# Shaping a nanobody to the surface of thermonuclease

The surface this nanobody comes to cover on its target, a thermonuclease from Planctomycetota, is made of helices and the loops beside them. All structures and binding outcomes here are computed rather than measured.

The target sequence is: MFEYRARILRVIDGDTVEAEIDLGFRVSLRATLRLAGIDTPELRGPTRDAGRAATDYLELLLSKLAGPERQVTVRTQKDRTGKYGRYLADLVAGNRNLNEALVLAGHARPMED

The starting nanobody is: QVQLQESGGGLVQPGGSLRLSCAASGFTISEVALSWVRQAPGEGREWVSRIPVTGGGAYYADSVKGRFTIARDNVKNTLYLLMDSLKSDDTAVYYCARPELRLLSGRYSYYWGQGTQVTVSS

The predicted pose of the binder on its target:
Amino acid sequence: MFEYRARILRVIDGDTVEAEIDLGFRVSLRATLRLAGIDTPELRGPTRDAGRAATDYLELLLSKLAGPERQVTVRTQKDRTGKYGRYLADLVAGNRNLNEALVLAGHARPMED
Amino acid sequence: QVQLQESGGGLVQPGGSLRLSCAASGFTISEVALSWVRQAPGEGREWVSRIPVTGGGAYYADSVKGRFTIARDNVKNTLYLLMDSLKSDDTAVYYCARPELRLLSGRYSYYWGQGTQVTVSS
């Protein structure tokens, strides 16, 4: 388990964010993070309303738990990436796992890799 | 203690309608998402519908979209599945489910009810 401090730059959809990840030694990485182990509806096409609801809920979680700088802890196992270079991670803010919070609220389904 | 009790199943002809109920105790249904899941004989469990806590409205599997409606009655602490235009493929035991997750566990689990049988046949 690896943990990094990060700032969420924007929410792309309910299970995907862009973040600036602090790697230590004054080095940062801007990367796309995919929330591991969950699936949310797509923002485009026939699921767009549900996708917007999931996206808005993640924004709400960040606004309530990550403060004005949107700081989170990124948890990952090694540099796991998906097919298109998105890193798989859990996001933690305010001692809450945001991946799990989306599932508990019904905006995400559990999904195994 | 969390309990879910499904009822309202039965035998119905194709094209018919049923309303399933899931009485919840041990928690407030407005505070957590709830789902309907079904299992036909010899099959795995198939997700049917989910109602989130807030926003977006309900989600439905493609196989039931337009025919089934999930609803929550917060006063009675009861979840419903309104099933219209029933087909033989809808024959299954229907369960309501509530997620239970452990922080940082990585495992996903659910509380389940005992189920209610829906049979659609001529």

Residues are numbered sequentially along each chain, not by an antibody scheme. Each variant is built on and compared with the incumbent, the best design so far. Changes are always in the binder, and target residues are identified as such.

## 1. L104->W

The starting design has no reliable pose, so L104 in CDR3 has no known partners. Does L104->W improve the fit to the target?

No, predicted binding worsens, and the starting design stays. The larger aromatic side chain yields no settled pose, so there are no contacts to explain the loss.

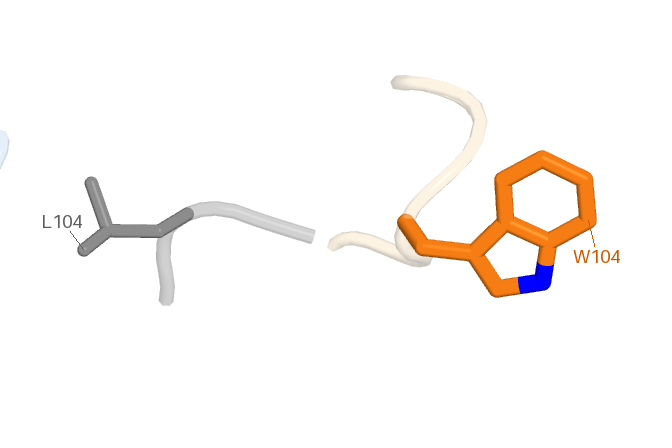
L104->W with the old binder laid onto the new pose, the old side chain gray and the new one orange; target residues, blue in close-ups, are too distant to be drawn here. Each close-up shows one of several predicted models, with close polar atoms joined by dashes; a bond that most other predictions lack is treated as absent in the text.

## 2. A33->Y, R50->E, V53->I

Frankly, are A33->Y in CDR1 and R50->E and V53->I in CDR2, all at positions without known contacts, bad news for binding?

Yes, modelled binding suffers, and the changes are dropped. Added bulk and a reversed charge leave the binder without a dependable placement, and their effects cannot be separated.

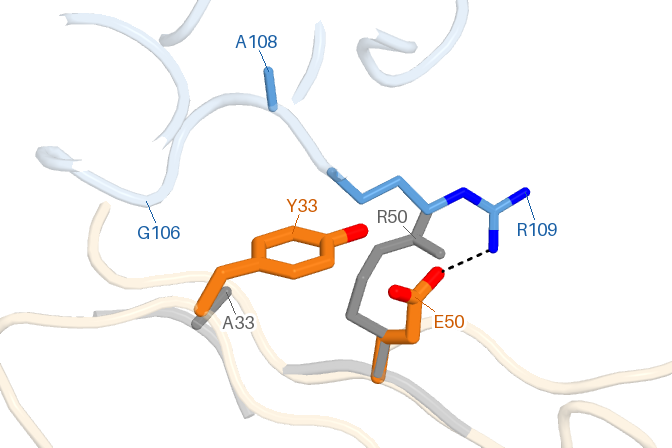
A33->Y and R50->E near target G106, A108 and R109, with the old binder laid onto the new pose.

## 3. R102->L

R102 in CDR3 has no assignable partner either. Before R102->L goes on the order sheet, does it hurt binding?

Yes, binding is predicted to weaken, so arginine stays. The pose remains uncertain, and nothing shows why trading a charge for a hydrophobic group costs anything.

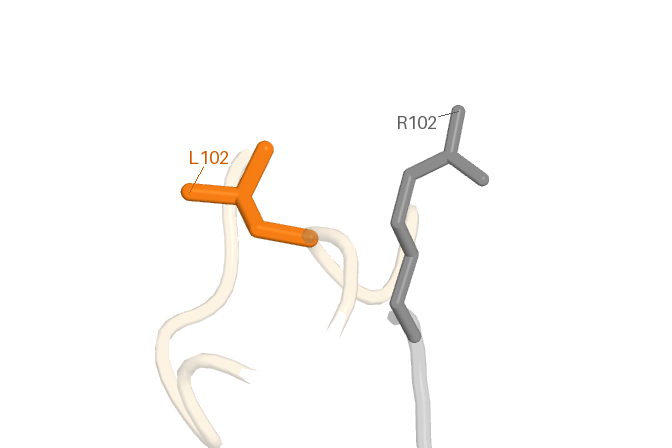
R102->L with the old binder laid onto the new pose and no target residue near enough to draw.

## 4. P99->I

How would binding shift if the still unplaced binder took on P99->I, early in CDR3?

It would probably strengthen greatly, and this variant becomes the incumbent. A credible pose appears, with I99 resting against target V103, L104 and P110. A branched aliphatic side chain likely suits this hydrophobic patch, and removing proline may also free the loop to reach it.

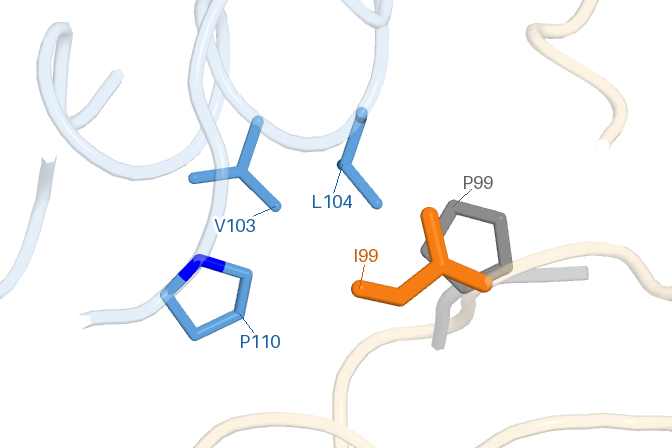
P99->I beside target V103, L104 and P110.

## 5. P52->L, V53->A, G55->P

In CDR2, P52 lies against target G106 and H107, V53 touches target A105 and hydrogen-bonds to it backbone to backbone, and G55 has no lasting contact. Do P52->L, V53->A and G55->P improve complementarity?

Yes, predicted binding improves, and all three carry forward. In a shifted pose, L52 covers target G106, A53 keeps the packing and bond to target A105, and both A53 and P55 meet target Y57. Binder V32 gains target L104, while binder A33, R50 and T54 lose packing contacts. The loop may sit better against the tyrosine ring, though no single change can be credited.

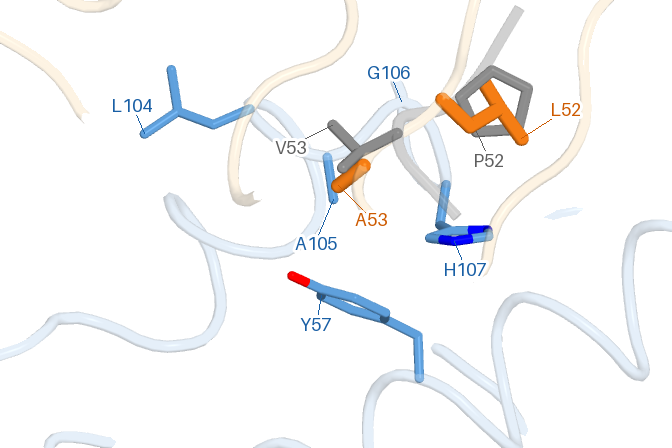
P52->L and V53->A with target Y57, L104, A105, G106 and H107.

## 6. A53->G, T54->S, R98->E

A53 holds target Y57 and A105, T54 grazes target Y57 and L60, and R98 in CDR3 brushes target L104. Are A53->G, T54->S and R98->E bad news?

Yes, computed binding suffers badly, and the incumbent stands. The pose is no longer well defined. Glycine removes a packing methyl group and loosens the backbone, while glutamate reverses a charge at the base of CDR3. Either could contribute.

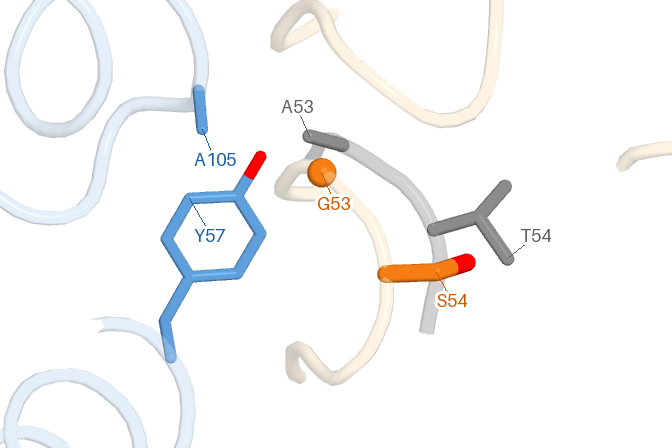
A53->G and T54->S beside target Y57 and A105.

## 7. L52->I, L104->P

L52 sits on target G106, while the binder's L104 has no stable partner. Before ordering L52->I with L104->P, should we expect harm?

Yes, predicted binding falls sharply, and neither is kept. No reliable pose remains. Isoleucine branches closer to the backbone and may fit less well, or proline may distort CDR3.

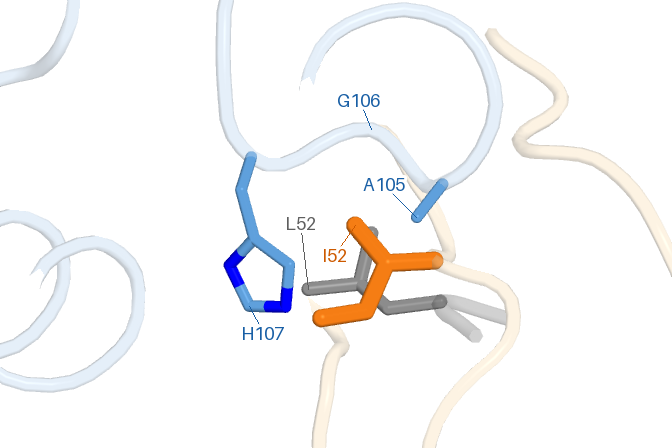
L52->I beside target A105, G106 and H107.

## 8. R102->D

R102 makes no consistent contact with the target. How would binding respond to R102->D?

It would likely weaken a great deal, so the incumbent stays. The binder loses its defined placement, which direct contacts do not explain. Since leucine also fares worse here, arginine may matter for loop shape or overall charge.

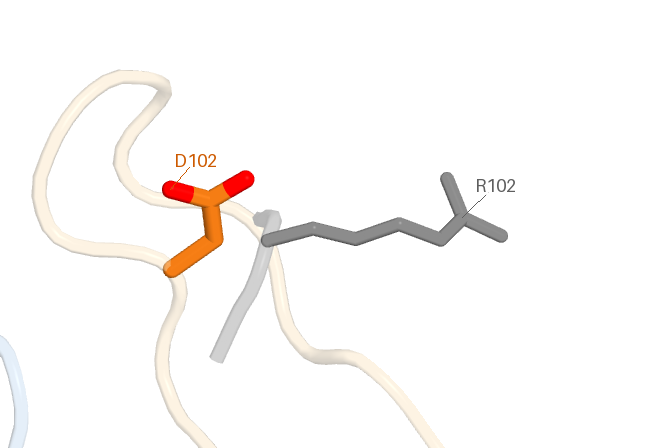
R102->D laid onto the earlier design's pose, with no target residue close enough to draw.

## 9. T54->S, G106->P, Y108->W

T54 grazes target Y57 and L60. In CDR3, G106 brushes target E112 and Y108 leans on target P110. Do T54->S, G106->P and Y108->W make a better interface?

Yes, modelled binding improves, giving a new incumbent. W108 spreads across target E100, V103, L104 and P110, and binder R107 gains a salt bridge to target E100. S54 still only grazes, and P106 has no steady partner. Binder P55, I99 and L101 lose their packing against target Y57, P110 and L104, respectively. The broad indole ring plausibly outweighs those losses, but it is not tested alone.

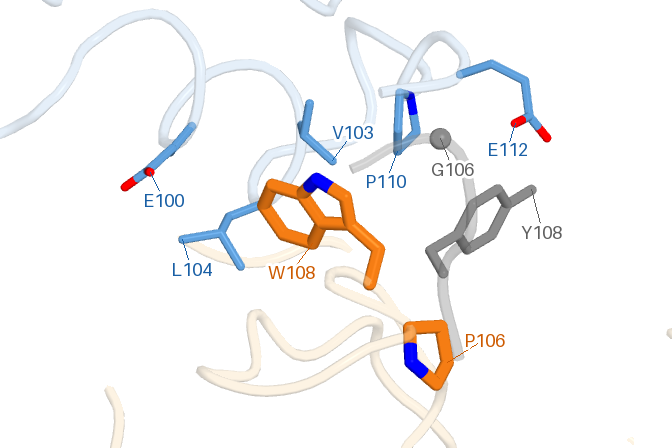
Y108->W and G106->P with target E100, V103, L104, P110 and E112.

## 10. L52->H, A53->W, I99->M

L52 covers target G106, A53 meets target Y57 and A105, and I99 touches target V103 and L104. Honestly, do L52->H, A53->W and I99->M spell trouble?

Yes, predicted binding drops steeply, and the variant is discarded. It has no convincing pose. Tryptophan crowding the space of an alanine is a likely cause, although the other changes also alter contacting residues.

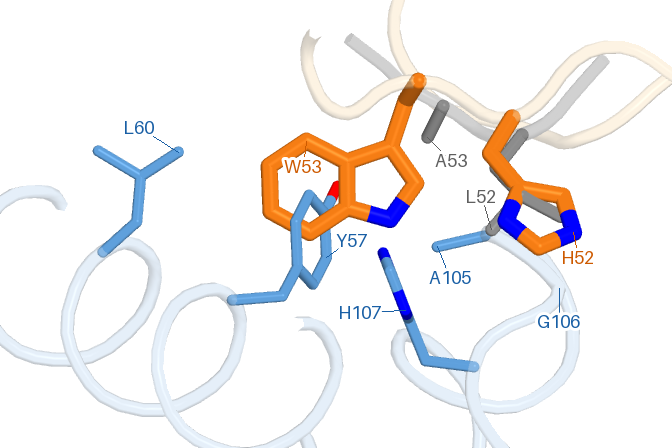
L52->H and A53->W laid onto the earlier design's pose, near target Y57, L60, A105, G106 and H107.

## 11. A33->Y, S54->V, W108->V

A33 shares a backbone hydrogen bond with target L104, S54 skims target Y57 and L60, and W108 covers target E100 and the hydrophobic patch. Before A33->Y, S54->V and W108->V are ordered, do they hurt?

Yes, computed binding suffers greatly, and none is kept. The pose becomes uncertain. Valine probably cannot span the surface that tryptophan covers, and tyrosine at 33 may push the paired backbones apart.

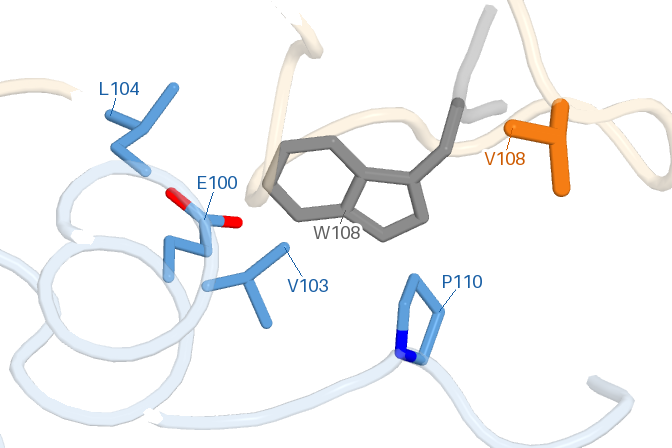
W108->V laid onto the earlier design's pose, with target E100, V103, L104 and P110.

## 12. L52->R, A53->V

With L52 on target G106 and A53 against target Y57 and A105, how would binding shift under L52->R and A53->V?

It would likely weaken, and the incumbent remains. R52 reaches target G106 and H107, while V53 keeps alanine's contacts and adds a backbone hydrogen bond to target H107. Binder A33 gains target A105, and binder P55 gains target D56 and Y57. These added contacts do not explain the decline, though partly burying arginine's charge could carry a cost.

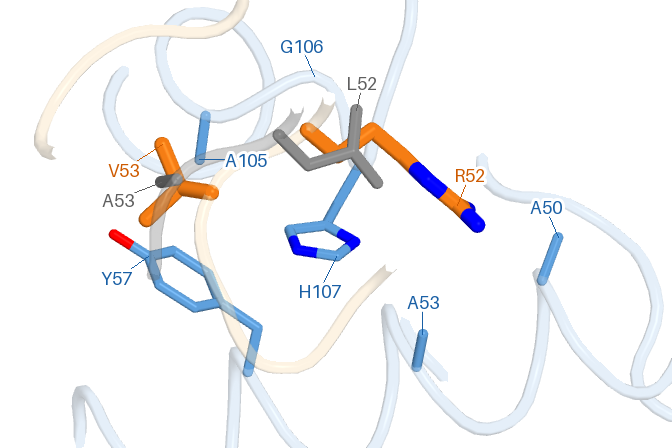
A53->V and L52->R with target residues including Y57, A105, G106 and H107.

## 13. E31->R

E31 in CDR1 lightly touches target Y57, R96, L104 and A105. Does E31->R improve complementarity?

No, predicted binding is far worse, and glutamate stays. This change alone unsettles the pose. With target R96 nearby, the reversal may turn attraction into repulsion, so even a lightly touching residue can matter.

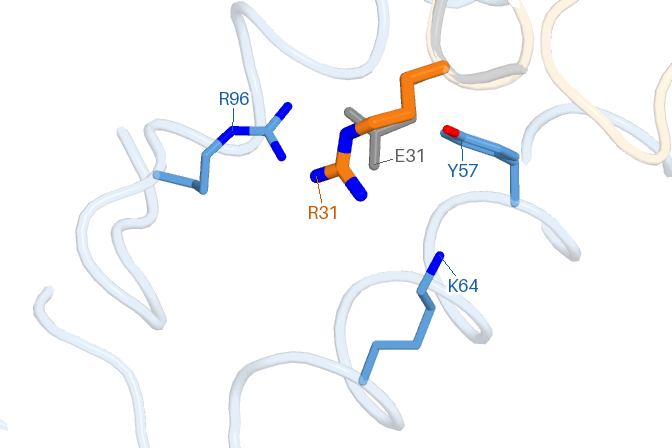
E31->R laid onto the earlier design's pose, near target Y57, K64 and R96.

## 14. A53->G, S54->F, R107->K

A53 nestles against target Y57 and A105, S54 grazes target Y57 and L60, and R107 pairs with target E100. Are A53->G, S54->F and R107->K bad news?

Yes, modelled binding suffers, and the incumbent holds. G53 keeps the backbone bond but loses the packing, and F54 still only grazes. K107 forms no salt bridge, and W108 slips off target E100 and L104, although binder L103 now touches target E100. The missing methyl group and lysine's shorter reach may both contribute.

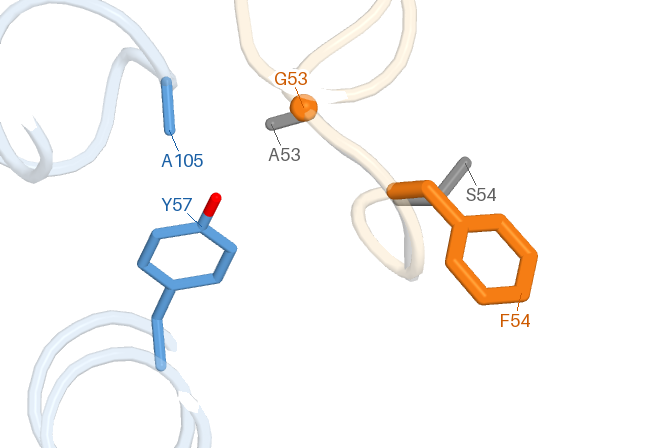
A53->G and S54->F beside target Y57 and A105.

## 15. I99->L, P106->R

I99 presses on target V103 and L104, while P106 has no regular partner. Before I99->L and P106->R go on the order sheet, do they hurt binding?

No, they are predicted to help, and both join the incumbent. L99 only brushes target V103 and L104, while R106 takes over the salt bridge to target E100 from binder R107. Position 106 may offer a better approach to that carboxylate, with leucine letting the loop settle accordingly.

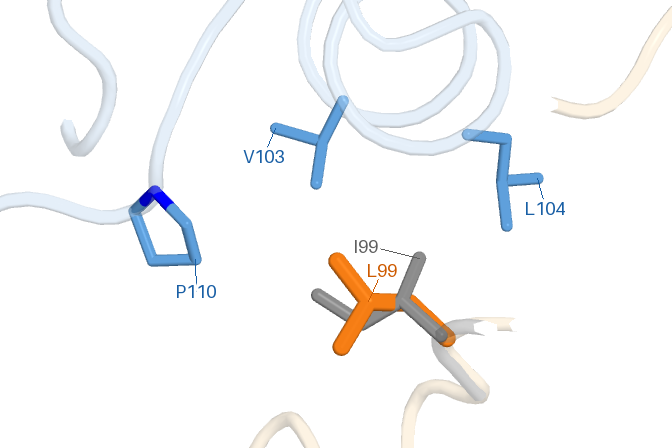
I99->L beside target V103, L104 and P110.

## 16. E31->V, A33->F

E31 skims target Y57, R96, L104 and A105, and A33 bonds to the backbone of target L104. What would E31->V and A33->F do to binding?

It would probably weaken severely, so both are dropped. No trustworthy pose emerges. Losing the acid near target R96 and crowding position 33 both fit earlier results, but their shares are unknown.

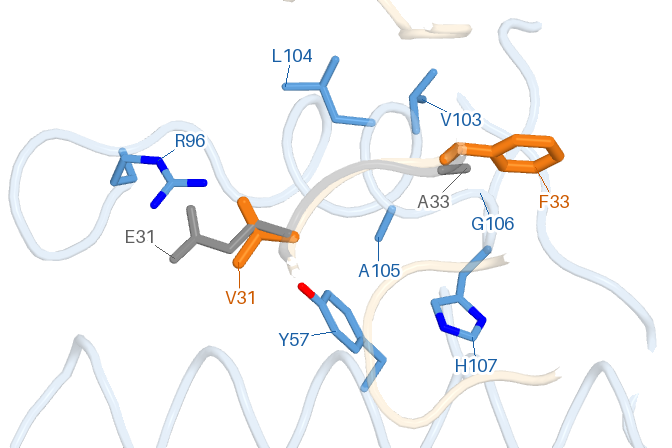
A33->F and E31->V laid onto the earlier design's pose, with target residues including Y57, R96, L104 and A105.

## 17. L99->I

L99 makes only glancing contact with target V103 and L104. Does the reversion L99->I improve the fit?

No, computed binding worsens, and leucine stays. I99 sits more firmly on target L104 and binder L101 gains target V103, but R106 loses its salt bridge and W108 leaves target E100 and V103. This isolates a preference for leucine in the present loop, probably because branching at 99 affects how the rest of CDR3 lies.

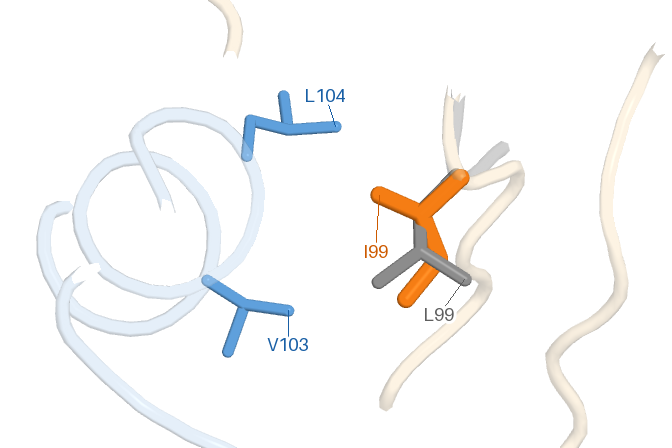
L99->I beside target V103 and L104.

## 18. L52->F, S54->G, L101->I

L52 covers target G106, S54 brushes target Y57 and L60, and L101 in CDR3 rests on target E100. Put plainly, are L52->F, S54->G and L101->I bad news?

Yes, predicted binding suffers heavily, and the incumbent is retained. The pose moves: F52 lies on target H107, G54 grazes target Y57, and I101 occupies target V103, L104 and P110. Despite new contacts from binder A33, A53 and P55, the R106 salt bridge breaks and W108 loses target E100 and V103. The rearrangement seems to cost more than it gains.

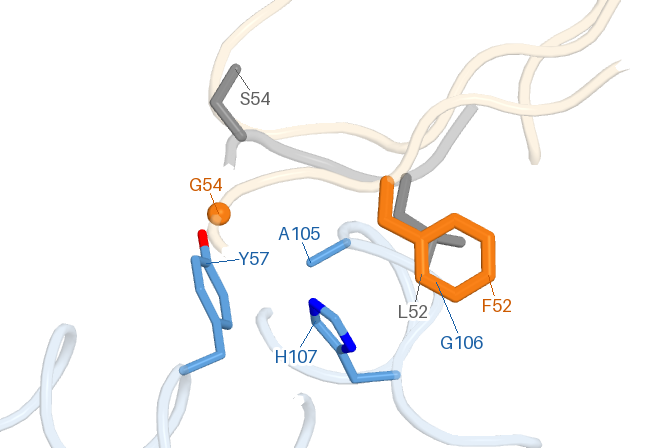
L52->F and S54->G with target Y57, A105, G106 and H107.

## 19. A53->G, L99->I, R102->D

A53 fits against target Y57 and A105, L99 skims target V103 and L104, and R102 has no steady partner. Before ordering A53->G, L99->I and R102->D, should we expect harm?

Yes, modelled binding is much weaker, and none carries forward. In a shifted pose, G53 retains just its backbone bond, I99 presses on target V103 and L104, and D102 stays unengaged. The R106 salt bridge is lost. The changes at 99 and 102 are each unfavorable alone, so several penalties probably combine.

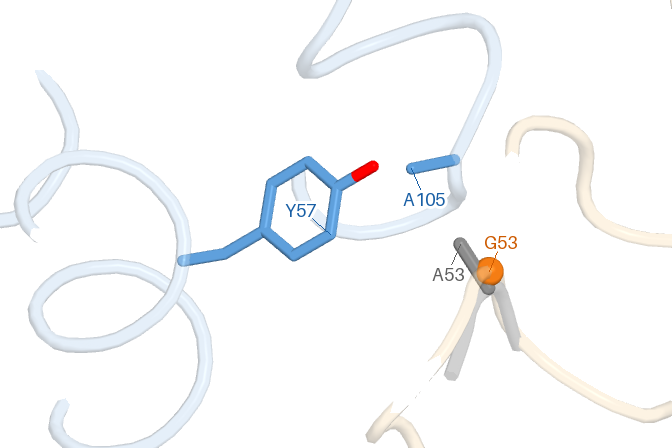
A53->G beside target Y57 and A105.

## Which design comes out best?

Variant 15 does, with a confidently modelled interface and far better predicted binding than the start. Its net changes are P52->L, V53->A, T54->S, G55->P, P99->L, G106->R and Y108->W.

Its sequence is: QVQLQESGGGLVQPGGSLRLSCAASGFTISEVALSWVRQAPGEGREWVSRILASPGGAYYADSVKGRFTIARDNVKNTLYLLMDSLKSDDTAVYYCARLELRLLSRRWSYYWGQGTQVTVSS

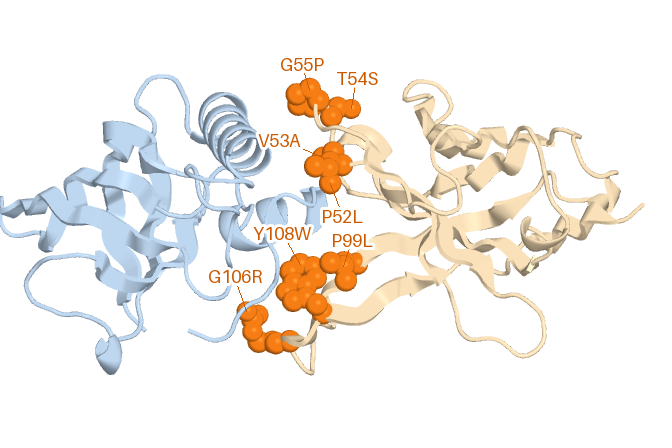
The whole final complex, with the target pale blue, the binder pale orange and side chains that differ from the start as orange spheres.

## What does this target want from a binder?

In CDR3, the predictions favor a broad aromatic, W108, over target V103, L104 and P110, and an arginine such as R106 paired with target E100, with binder L101 packed alongside. Position 99 suits an aliphatic side chain, with leucine ahead of isoleucine once R106 is present.

In CDR1 and CDR2, they favor alanines at 33 and 53, where the binder's backbone bonds to target L104 and A105, and leucine at 52 over target G106. These preferences come from combined changes and are less certain. Single changes support keeping binder E31 and R102, despite little direct contact.

The predictions argue against reversing either charge, placing large rings at 33, 52 or 53, cutting 53 to glycine, or shrinking 108. They also disfavor extra packing that comes at the expense of the salt bridge and the tryptophan's coverage.